Researcher: The target is an HTH araC/xylS-type domain-containing protein from Oscillospiraceae, possibly just one domain of it, and the binder is an 84-residue minibinder.

Target: MDVYVDNAISRHSLGEMELKTLVQNAWYRMISILEDEGLNADDLSYLKRDCLVKIYACPYAEDFKRLFHVMEADFRSLVRKYKIDSQSDIIKNILGYIDKHYNEQLTLSSLAKQFNFSYSYLSSYFRSHSAEGFSEYLNKVRIFHAAELLRKGTSAISDVCGAVGYMDQSYFTRVFKKSVGITPREYRRKYRR

Starting design: LTEQDYKEMVEVTEGEMKLLQKLVEAVDEEKEELRETNPPNAAELMGVFNRIKRRAEKHYDDAVVQRDIFKIKKEEAKAREEAQ

This is the structural model for those sequences.
Amino acid sequence: MDVYVDNAISRHSLGEMELKTLVQNAWYRMISILEDEGLNADDLSYLKRDCLVKIYACPYAEDFKRLFHVMEADFRSLVRKYKIDSQSDIIKNILGYIDKHYNEQLTLSSLAKQFNFSYSYLSSYFRSHSAEGFSEYLNKVRIFHAAELLRKGTSAISDVCGAVGYMDQSYFTRVFKKSVGITPREYRRKYRR
Amino acid sequence: LTEQDYKEMVEVTEGEMKLLQKLVEAVDEEKEELRETNPPNAAELMGVFNRIKRRAEKHYDDAVVQRDIFKIKKEEAKAREEAQ
């Protein structure tokens, strides 16, 4: 590039560099608000890199106005995602509790109350993952552990039924066969040891 | 710096102000949903969103001052350029 053209670009570029610094500082201020509160650091790291590239590639104020519109949508998405992810972590805690306490008389109502969680939200969560909702999930956990007990030991079928939280052996046998394909007695005979 | 440079700095600062207002709006929308649904971590999330809002509002007030400074500098640059 010609030296005369480079000098003219440099003088115009001085205002451009001041404008880029202004935009960059505004962006860092916005990011620090979110980062200090622990919003998803991976998403913020991506935004930092992407925005810096765009700032240095875009020499005009009109380009920065467009960038601010994109940043607005990104910030709305991050705030909402942070809330949703936080609620998802609580769901994971409830699922973990079920996995450890499956042998107890669990109801969706008691879990919602214990975890101070919206019953309607929790109900919707389980129904979105299975047609029968919470009941189907609990049965899957209980049948998994019943199969383990049948492989490992010689306890009576009625004792296995009670150990995994069923009060009715006929119901237990029906759910087990539906889930595994054979009865608990047939399963022990086939897979024990 | 030229009058045009400061005009663009005013525009960028006003863009930041608008973005901060939109962040406050987004936070207020999520706070309202928290009040309606009352999830187990509602108090914790409310605290986070209130702190984000307060800091955004502080930066908005600072940006107003900065914009007004750039407006003054714009008029000063205009006067210098017209005196030539």

How does it sit?

Modeller: All structures and binding outcomes here are computed, and none has been measured. The binder's first helix lies along a hydrophobic target surface that includes Leu22, Met30, Phe68 and Phe75, with glutamates reaching target Arg76, Arg80 and Lys83. A loop meets target Ile90 and Phe117, and the second helix covers target Ile33 and Glu37. Mutations are always in the binder, and the residues they touch are the target's.

Researcher: Leu19 rests on Met30, Phe68, Met71, Glu72 and Phe75, while Glu25 pairs with Arg76 and Arg55 with Asp36. Leu19→Ile, Glu25→Asp and Arg55→Tyr would impair recognition. True?

Modeller: True, recognition is predicted to suffer badly. No reliable pose emerges, so contacts cannot explain it. Isoleucine branches nearer the backbone and may fit this hydrophobic site poorly.

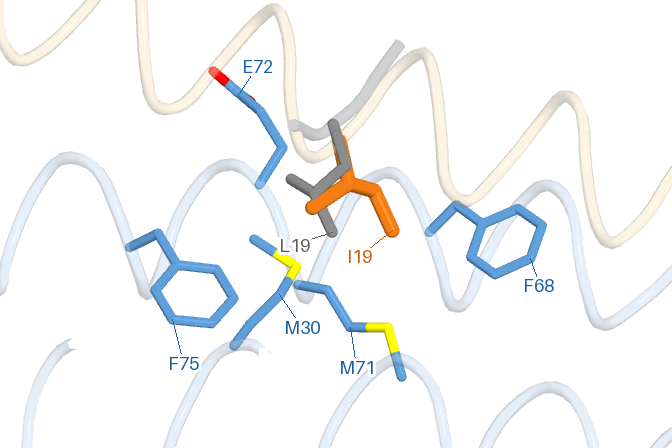
Leu19→Ile by target Met30, Phe68 and Phe75, with the old side chain gray, the new one orange and target residues blue. These views use one predicted model apiece and draw its polar contacts as dashes; the description keeps to bonds found in a majority of the models.

Researcher: Val12 sits against target Leu19, Leu22, Val23, Phe64 and Phe68, Ala26 against Arg76, and Val48 against Glu37 and Tyr82. Suppose Val12→Tyr, Ala26→Gly and Val48→Lys were introduced?

Modeller: Binding would probably weaken. Tyr12 reaches target Ala26 but loses Phe64, Gly26 only grazes Arg76, and Lys48 leaves Glu37. Poorer packing at any of these could contribute.

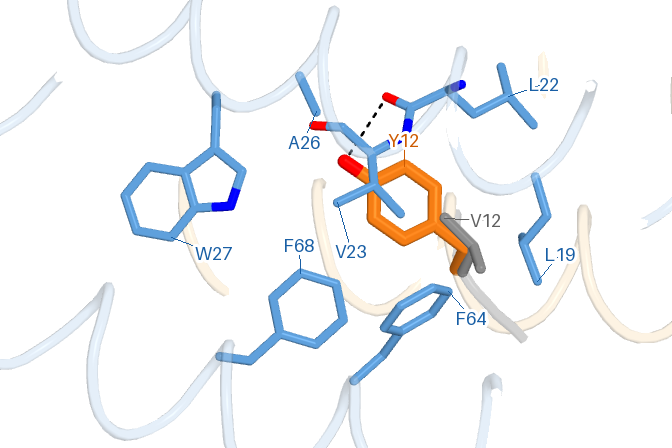
Val12→Tyr among target Leu19, Leu22, Val23 and Phe64.

Researcher: Lys22 touches Glu72, Pro40 touches Ile90 and Phe117, and Arg55 touches Ile33 and Asp36. Might Lys22→Asn, Pro40→Arg and Arg55→Tyr bind more poorly?

Modeller: Yes, much poorer binding is expected, with no dependable pose. Both variants without one share Tyr55, though replacing a rigid proline on a nonpolar patch could also matter.

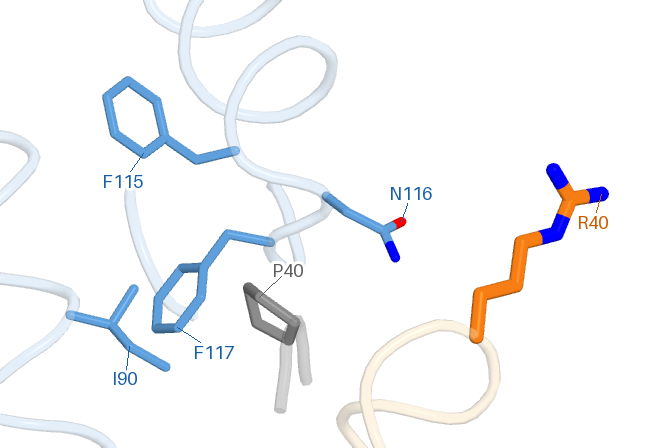
Pro40→Arg, laid onto the earlier design's pose, near target Ile90 and Phe117.

Researcher: Glu25→Asp, Pro39→Ala and Arg55→Gln alter the salt bridges to Arg76 and Asp36 and a glancing contact with Gln87. That would impair recognition. True?

Modeller: Not true; predicted recognition stays steady. Both bridges go, Ala39 still brushes Gln87, and Gln55 keeps Ile33. Those bridges appear dispensable, and the starting design remains the best so far.

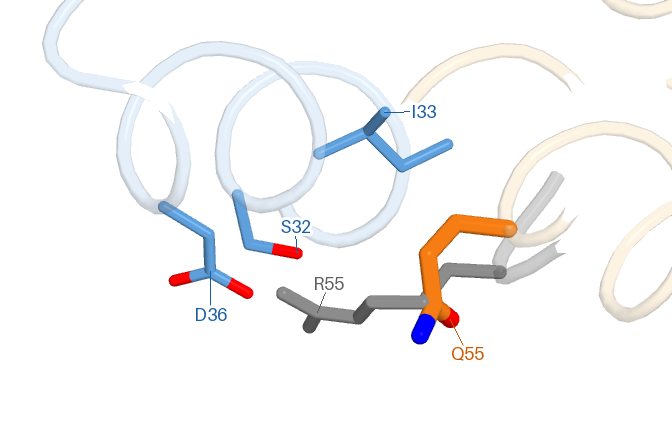
Arg55→Gln beside target Ile33 and Asp36.

Researcher: Glu16 touches target Ala26 and pairs with Arg29, Lys22 touches Glu72, and His59 touches Ile33. What would Glu16→Ser, Lys22→Gly and His59→Leu do?

Modeller: Binding would likely improve. Ser16 meets Phe68, Gly22 makes little contact, and Leu59 spreads over Arg29, Met30 and Ile33. Less charge and more nonpolar cover near Met30 may help, though the effects are inseparable. All three carry forward in the best design so far.

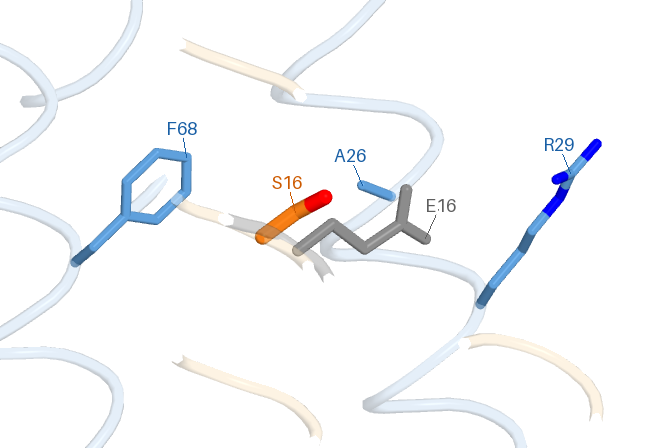
Glu16→Ser near target Ala26, Arg29 and Phe68.

Researcher: Now Ser16 touches Phe68 and Val48 touches Glu37. Might Ser16→Asn with Val48→Ser bind more poorly?

Modeller: No; the prediction is that it binds better. Asn16 hydrogen-bonds to Trp27 and fits against target Ala26, Met30 and Phe68. Ser48 hydrogen-bonds to Glu37 and Tyr82. Small polar groups finding partners may explain the gain. Both are kept, making this the best design so far.

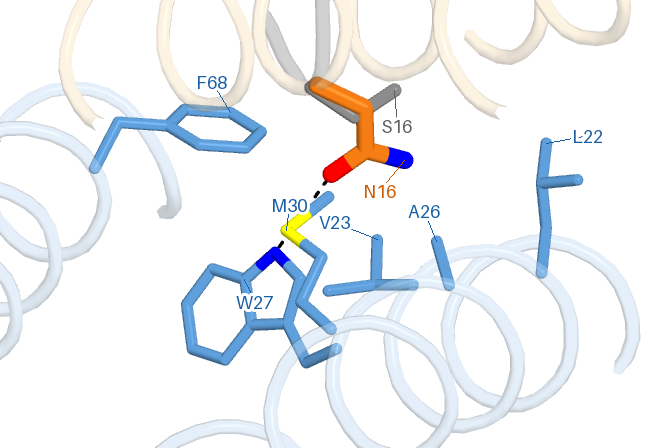
Ser16→Asn among target Ala26, Trp27, Met30 and Phe68.

Researcher: Glu25 pairs with Arg76, Glu30 with Arg80 and Lys83, and Leu45 lies on Tyr82, Lys83 and Ser86. Glu25→Trp, Glu30→Val and Leu45→Glu would impair recognition. True?

Modeller: True, and the predicted loss is large. Val30 keeps only Val79, while Trp25 and Glu45 hardly reach the target. Since the Glu25 bridge seemed dispensable, I suspect the lost Glu30 bridges or Leu45 packing.

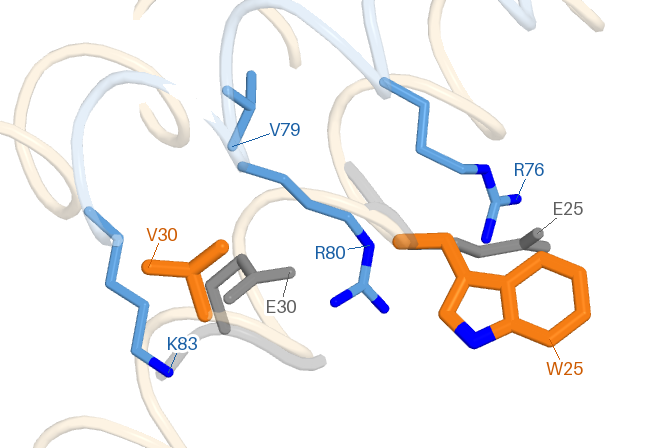
Glu30→Val and Glu25→Trp by target Arg76, Val79, Arg80 and Lys83.

Researcher: Glu29 forms a salt bridge with Arg76, and Arg51 with Glu37. Suppose we introduce Glu29→Ala and Arg51→Lys?

Modeller: Probably little change at all. Ala29 loses contact and Lys51 touches Glu37 without a bridge. Even binder Glu25 lets go of Arg76, suggesting these pairs add little.

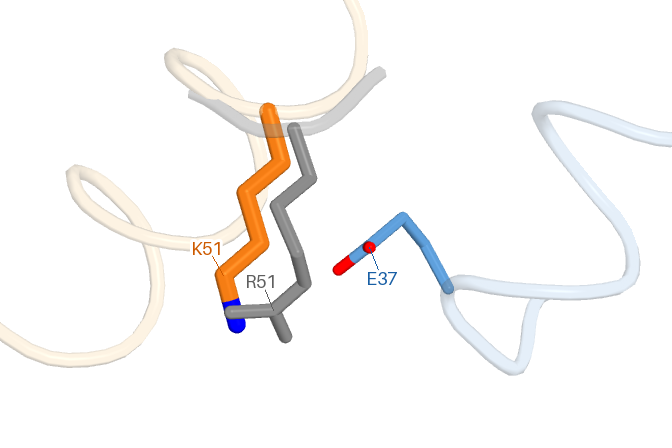
Arg51→Lys beside target Glu37.

Researcher: Ala26 touches Arg76, Leu34 touches Lys83, and Glu36 has no stable partner. Might Ala26→Ile, Leu34→Met and Glu36→Lys bind more poorly?

Modeller: No; modelled binding is similar. Ile26 adds Phe75 and Val79, Met34 keeps Lys83, and Lys36 stays free. Binder Val27 and Glu30 lose Val79, perhaps offsetting the added packing.

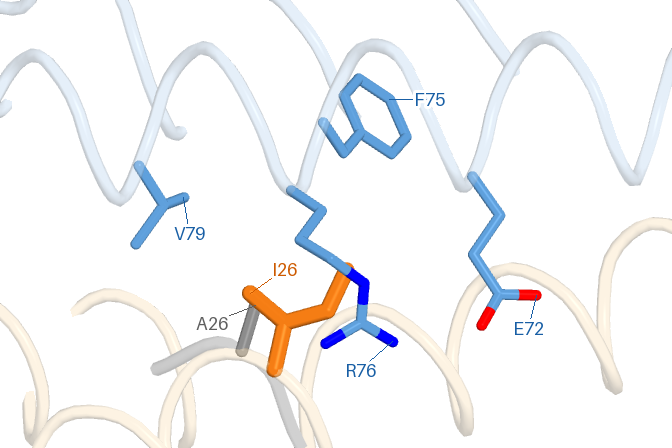
Ala26→Ile by target Phe75, Arg76 and Val79.

Researcher: Leu23 only brushes target Leu34, Phe75 and Val79, and Glu36 remains unpartnered. Leu23→Lys with Glu36→Arg would impair recognition. True?

Modeller: True, severely in the prediction, which finds no trustworthy pose. A positive charge at 36 was just tolerated, so the likelier cause is lysine's charge among hydrophobic residues.

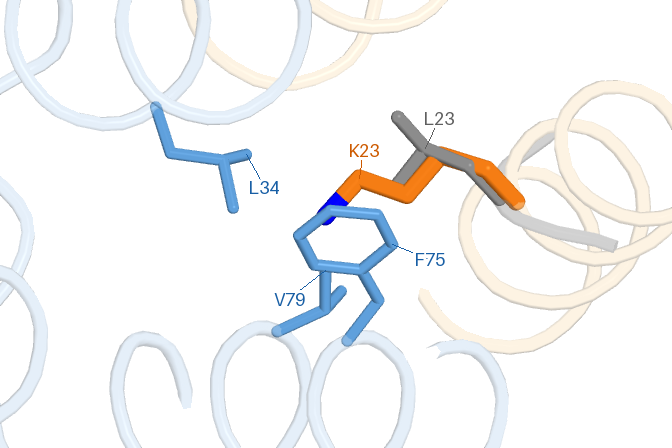
Leu23→Lys, laid onto the earlier design's pose, near target Leu34, Phe75 and Val79.

Researcher: Ala26, Val27 and Leu34 touch Arg76, Val79 and Lys83 respectively. What would happen with Ala26→Thr, Val27→Tyr and Leu34→Trp?

Modeller: Binding would probably weaken greatly. Thr26 hydrogen-bonds to Arg76 and Trp34 keeps Lys83, but Tyr27 loses Val79, and binder Asn16 loses its bond to Trp27. The bulky rings may unseat the helix.

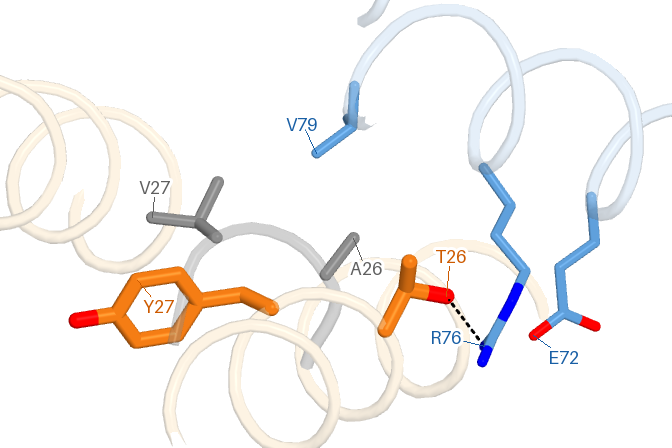
Ala26→Thr and Val27→Tyr near target Glu72, Arg76 and Val79.

Researcher: Asn16 bonds to Trp27, and Glu30 pairs with Arg80 and Lys83. Might Asn16→Arg with Glu30→Asp bind more poorly?

Modeller: Yes, far poorer binding is expected. Arg16 loses the hydrogen bond and approaches the like-charged Arg29. Asp30 forms neither bridge, presumably being too short. Either could account for it.

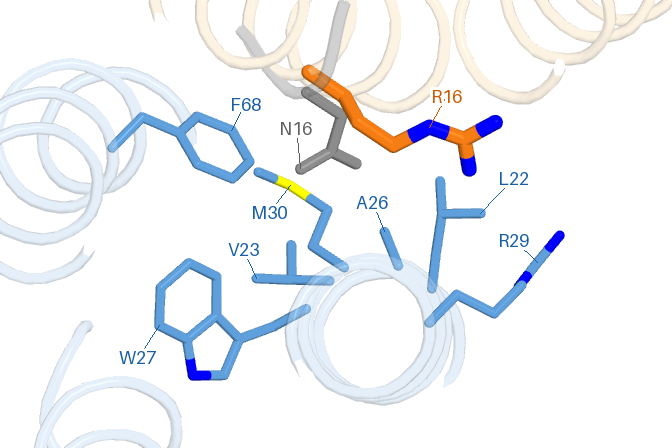
Asn16→Arg near target Trp27, Arg29 and Met30.

Researcher: Val12 nestles by target Leu19, Leu22, Val23, Ala61 and Phe64, and Leu59 covers Arg29, Met30 and Ile33. Val12→Trp with Leu59→Trp would impair recognition. True?

Modeller: True, predicted recognition falls sharply. Trp12 trades Ala61 for Phe68 and Trp59 adds target Ala26, but binder Glu8 and Asn16 lose their hydrogen bonds to Ala61 and Trp27. The rings may push their neighbours out of position.

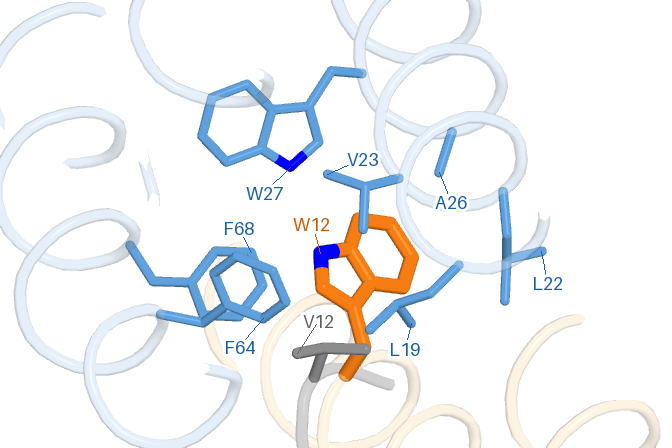
Val12→Trp among target Leu22, Val23, Phe64 and Phe68.

Researcher: Leu20 touches Met30, Glu36 is free, and Ile52 lies on target Ile33, Leu34 and Glu37. Suppose Leu20→Tyr, Glu36→Tyr and Ile52→Ala were introduced?

Modeller: Binding would probably weaken. Tyr20 adds target Ala26, Tyr36 finds no partner, and Ala52 scarcely reaches Ile33. Binder Asn16 also loses its Trp27 bond. Both that and the thinner packing at 52 could contribute.

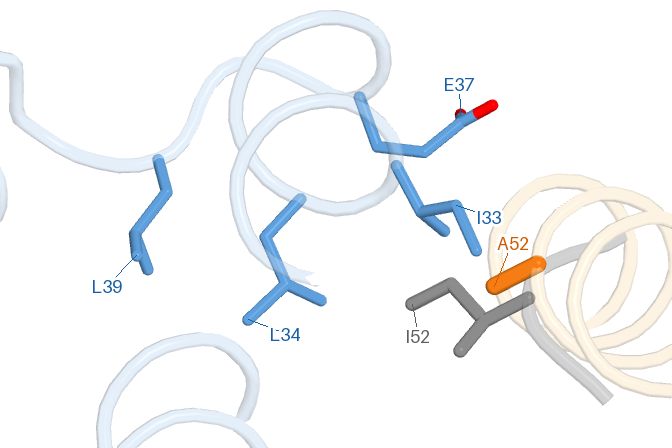
Ile52→Ala by target Ile33, Leu34 and Glu37.

Researcher: Glu29 pairs with Arg76, Thr37 has no lasting contact, and Arg51 pairs with Glu37. Might Glu29→Asp, Thr37→Asn and Arg51→Gln bind more poorly?

Modeller: No; similar binding is expected. Asp29 keeps its bridge, and Gln51 touches Glu37 without one. Asn37 gains a backbone hydrogen bond to Ser118 and contact with Tyr121, with no evident net benefit.

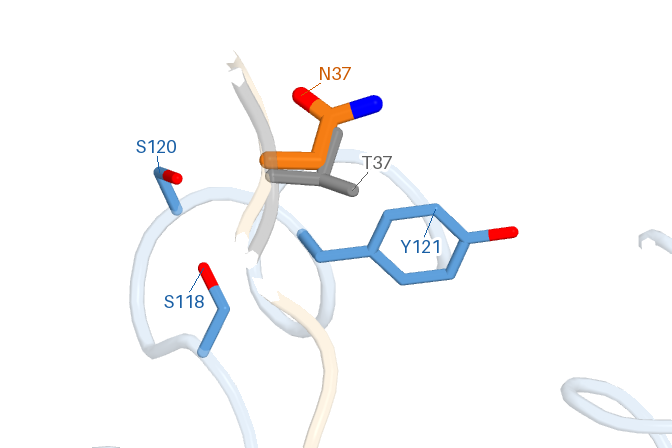
Thr37→Asn near target Ser118 and Tyr121.

Researcher: Asn16 bonds to Trp27, Glu29 pairs with Arg76, and Asn41 bonds to Ser86. Asn16→Tyr, Glu29→Trp and Asn41→Thr would impair recognition. True?

Modeller: True, the prediction is weaker recognition. Tyr16 retains the packing but not the bond, Trp29 loses contact, and Thr41 shifts to Gln87. As alanine was tolerated at 29, the missing hydrogen bonds seem the likelier cause.

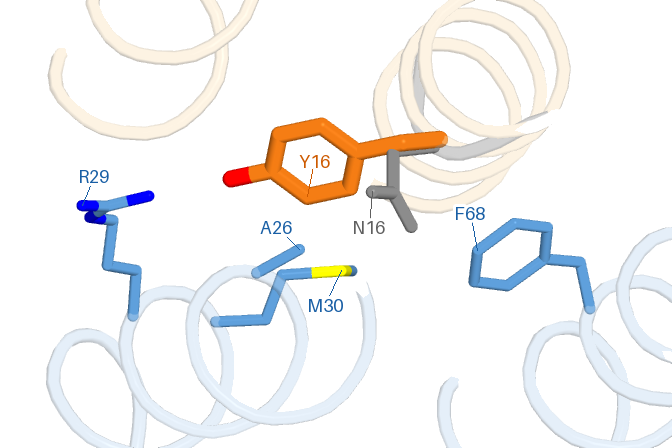
Asn16→Tyr, with the old binder laid onto the new pose, near target Ala26, Met30 and Phe68.

Researcher: Pro39 rests on Gln87 and Pro40 on Phe117. Suppose Pro39→Leu and Pro40→Asn accompany Asn16→Tyr at the Trp27 site?

Modeller: Binding would probably drop steeply. Tyr16 loses Trp27 and Met30, Leu39 merely skims Asn116, and Asn40 has no stable contact. Removing both prolines may loosen the loop, compounding the loss at 16.

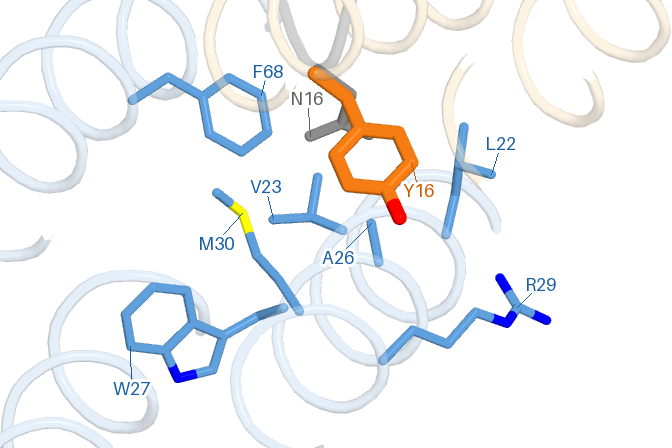
Asn16→Tyr among target Ala26, Trp27, Met30 and Phe68.

Researcher: Which design comes out best overall?

Modeller: The one carrying Glu16→Asn, Lys22→Gly, Val48→Ser and His59→Leu relative to the start. It is predicted to bind far better, with a confidently modelled interface.

Final design: LTEQDYKEMVEVTEGNMKLLQGLVEAVDEEKEELRETNPPNAAELMGSFNRIKRRAEKLYDDAVVQRDIFKIKKEEAKAREEAQ

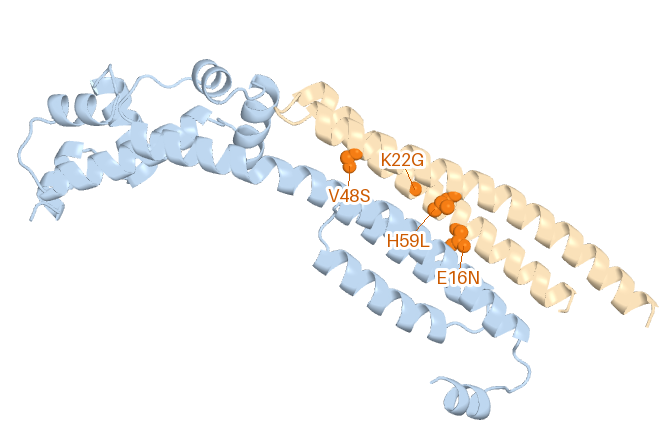
The final complex, target pale blue and binder pale orange, with side chains that differ from the start as orange spheres.

Researcher: What does this target want from a binder?

Modeller: Mutations came in groups, so individual roles are inferences. The predictions favor aliphatic binder residues along the hydrophobic surface: Val12, Leu19, Leu23 and Val27 on the first helix, and Leu45, Ile52 and Leu59 on the second. They favor small polar hydrogen bonders at 16 and 48, with asparagine reaching target Trp27 and serine reaching target Glu37 and Tyr82. They also favor keeping binder Glu30, long enough to pair with target Arg80 and Lys83, and binder Pro40 against target Phe117.

The salt bridges from binder positions 25, 29, 51 and 55 look optional. The predictions argue against large aromatics at binder positions 12, 16, 27 and 55, positive charge at 16 or 23, and shortening the side chain at 30 or 52.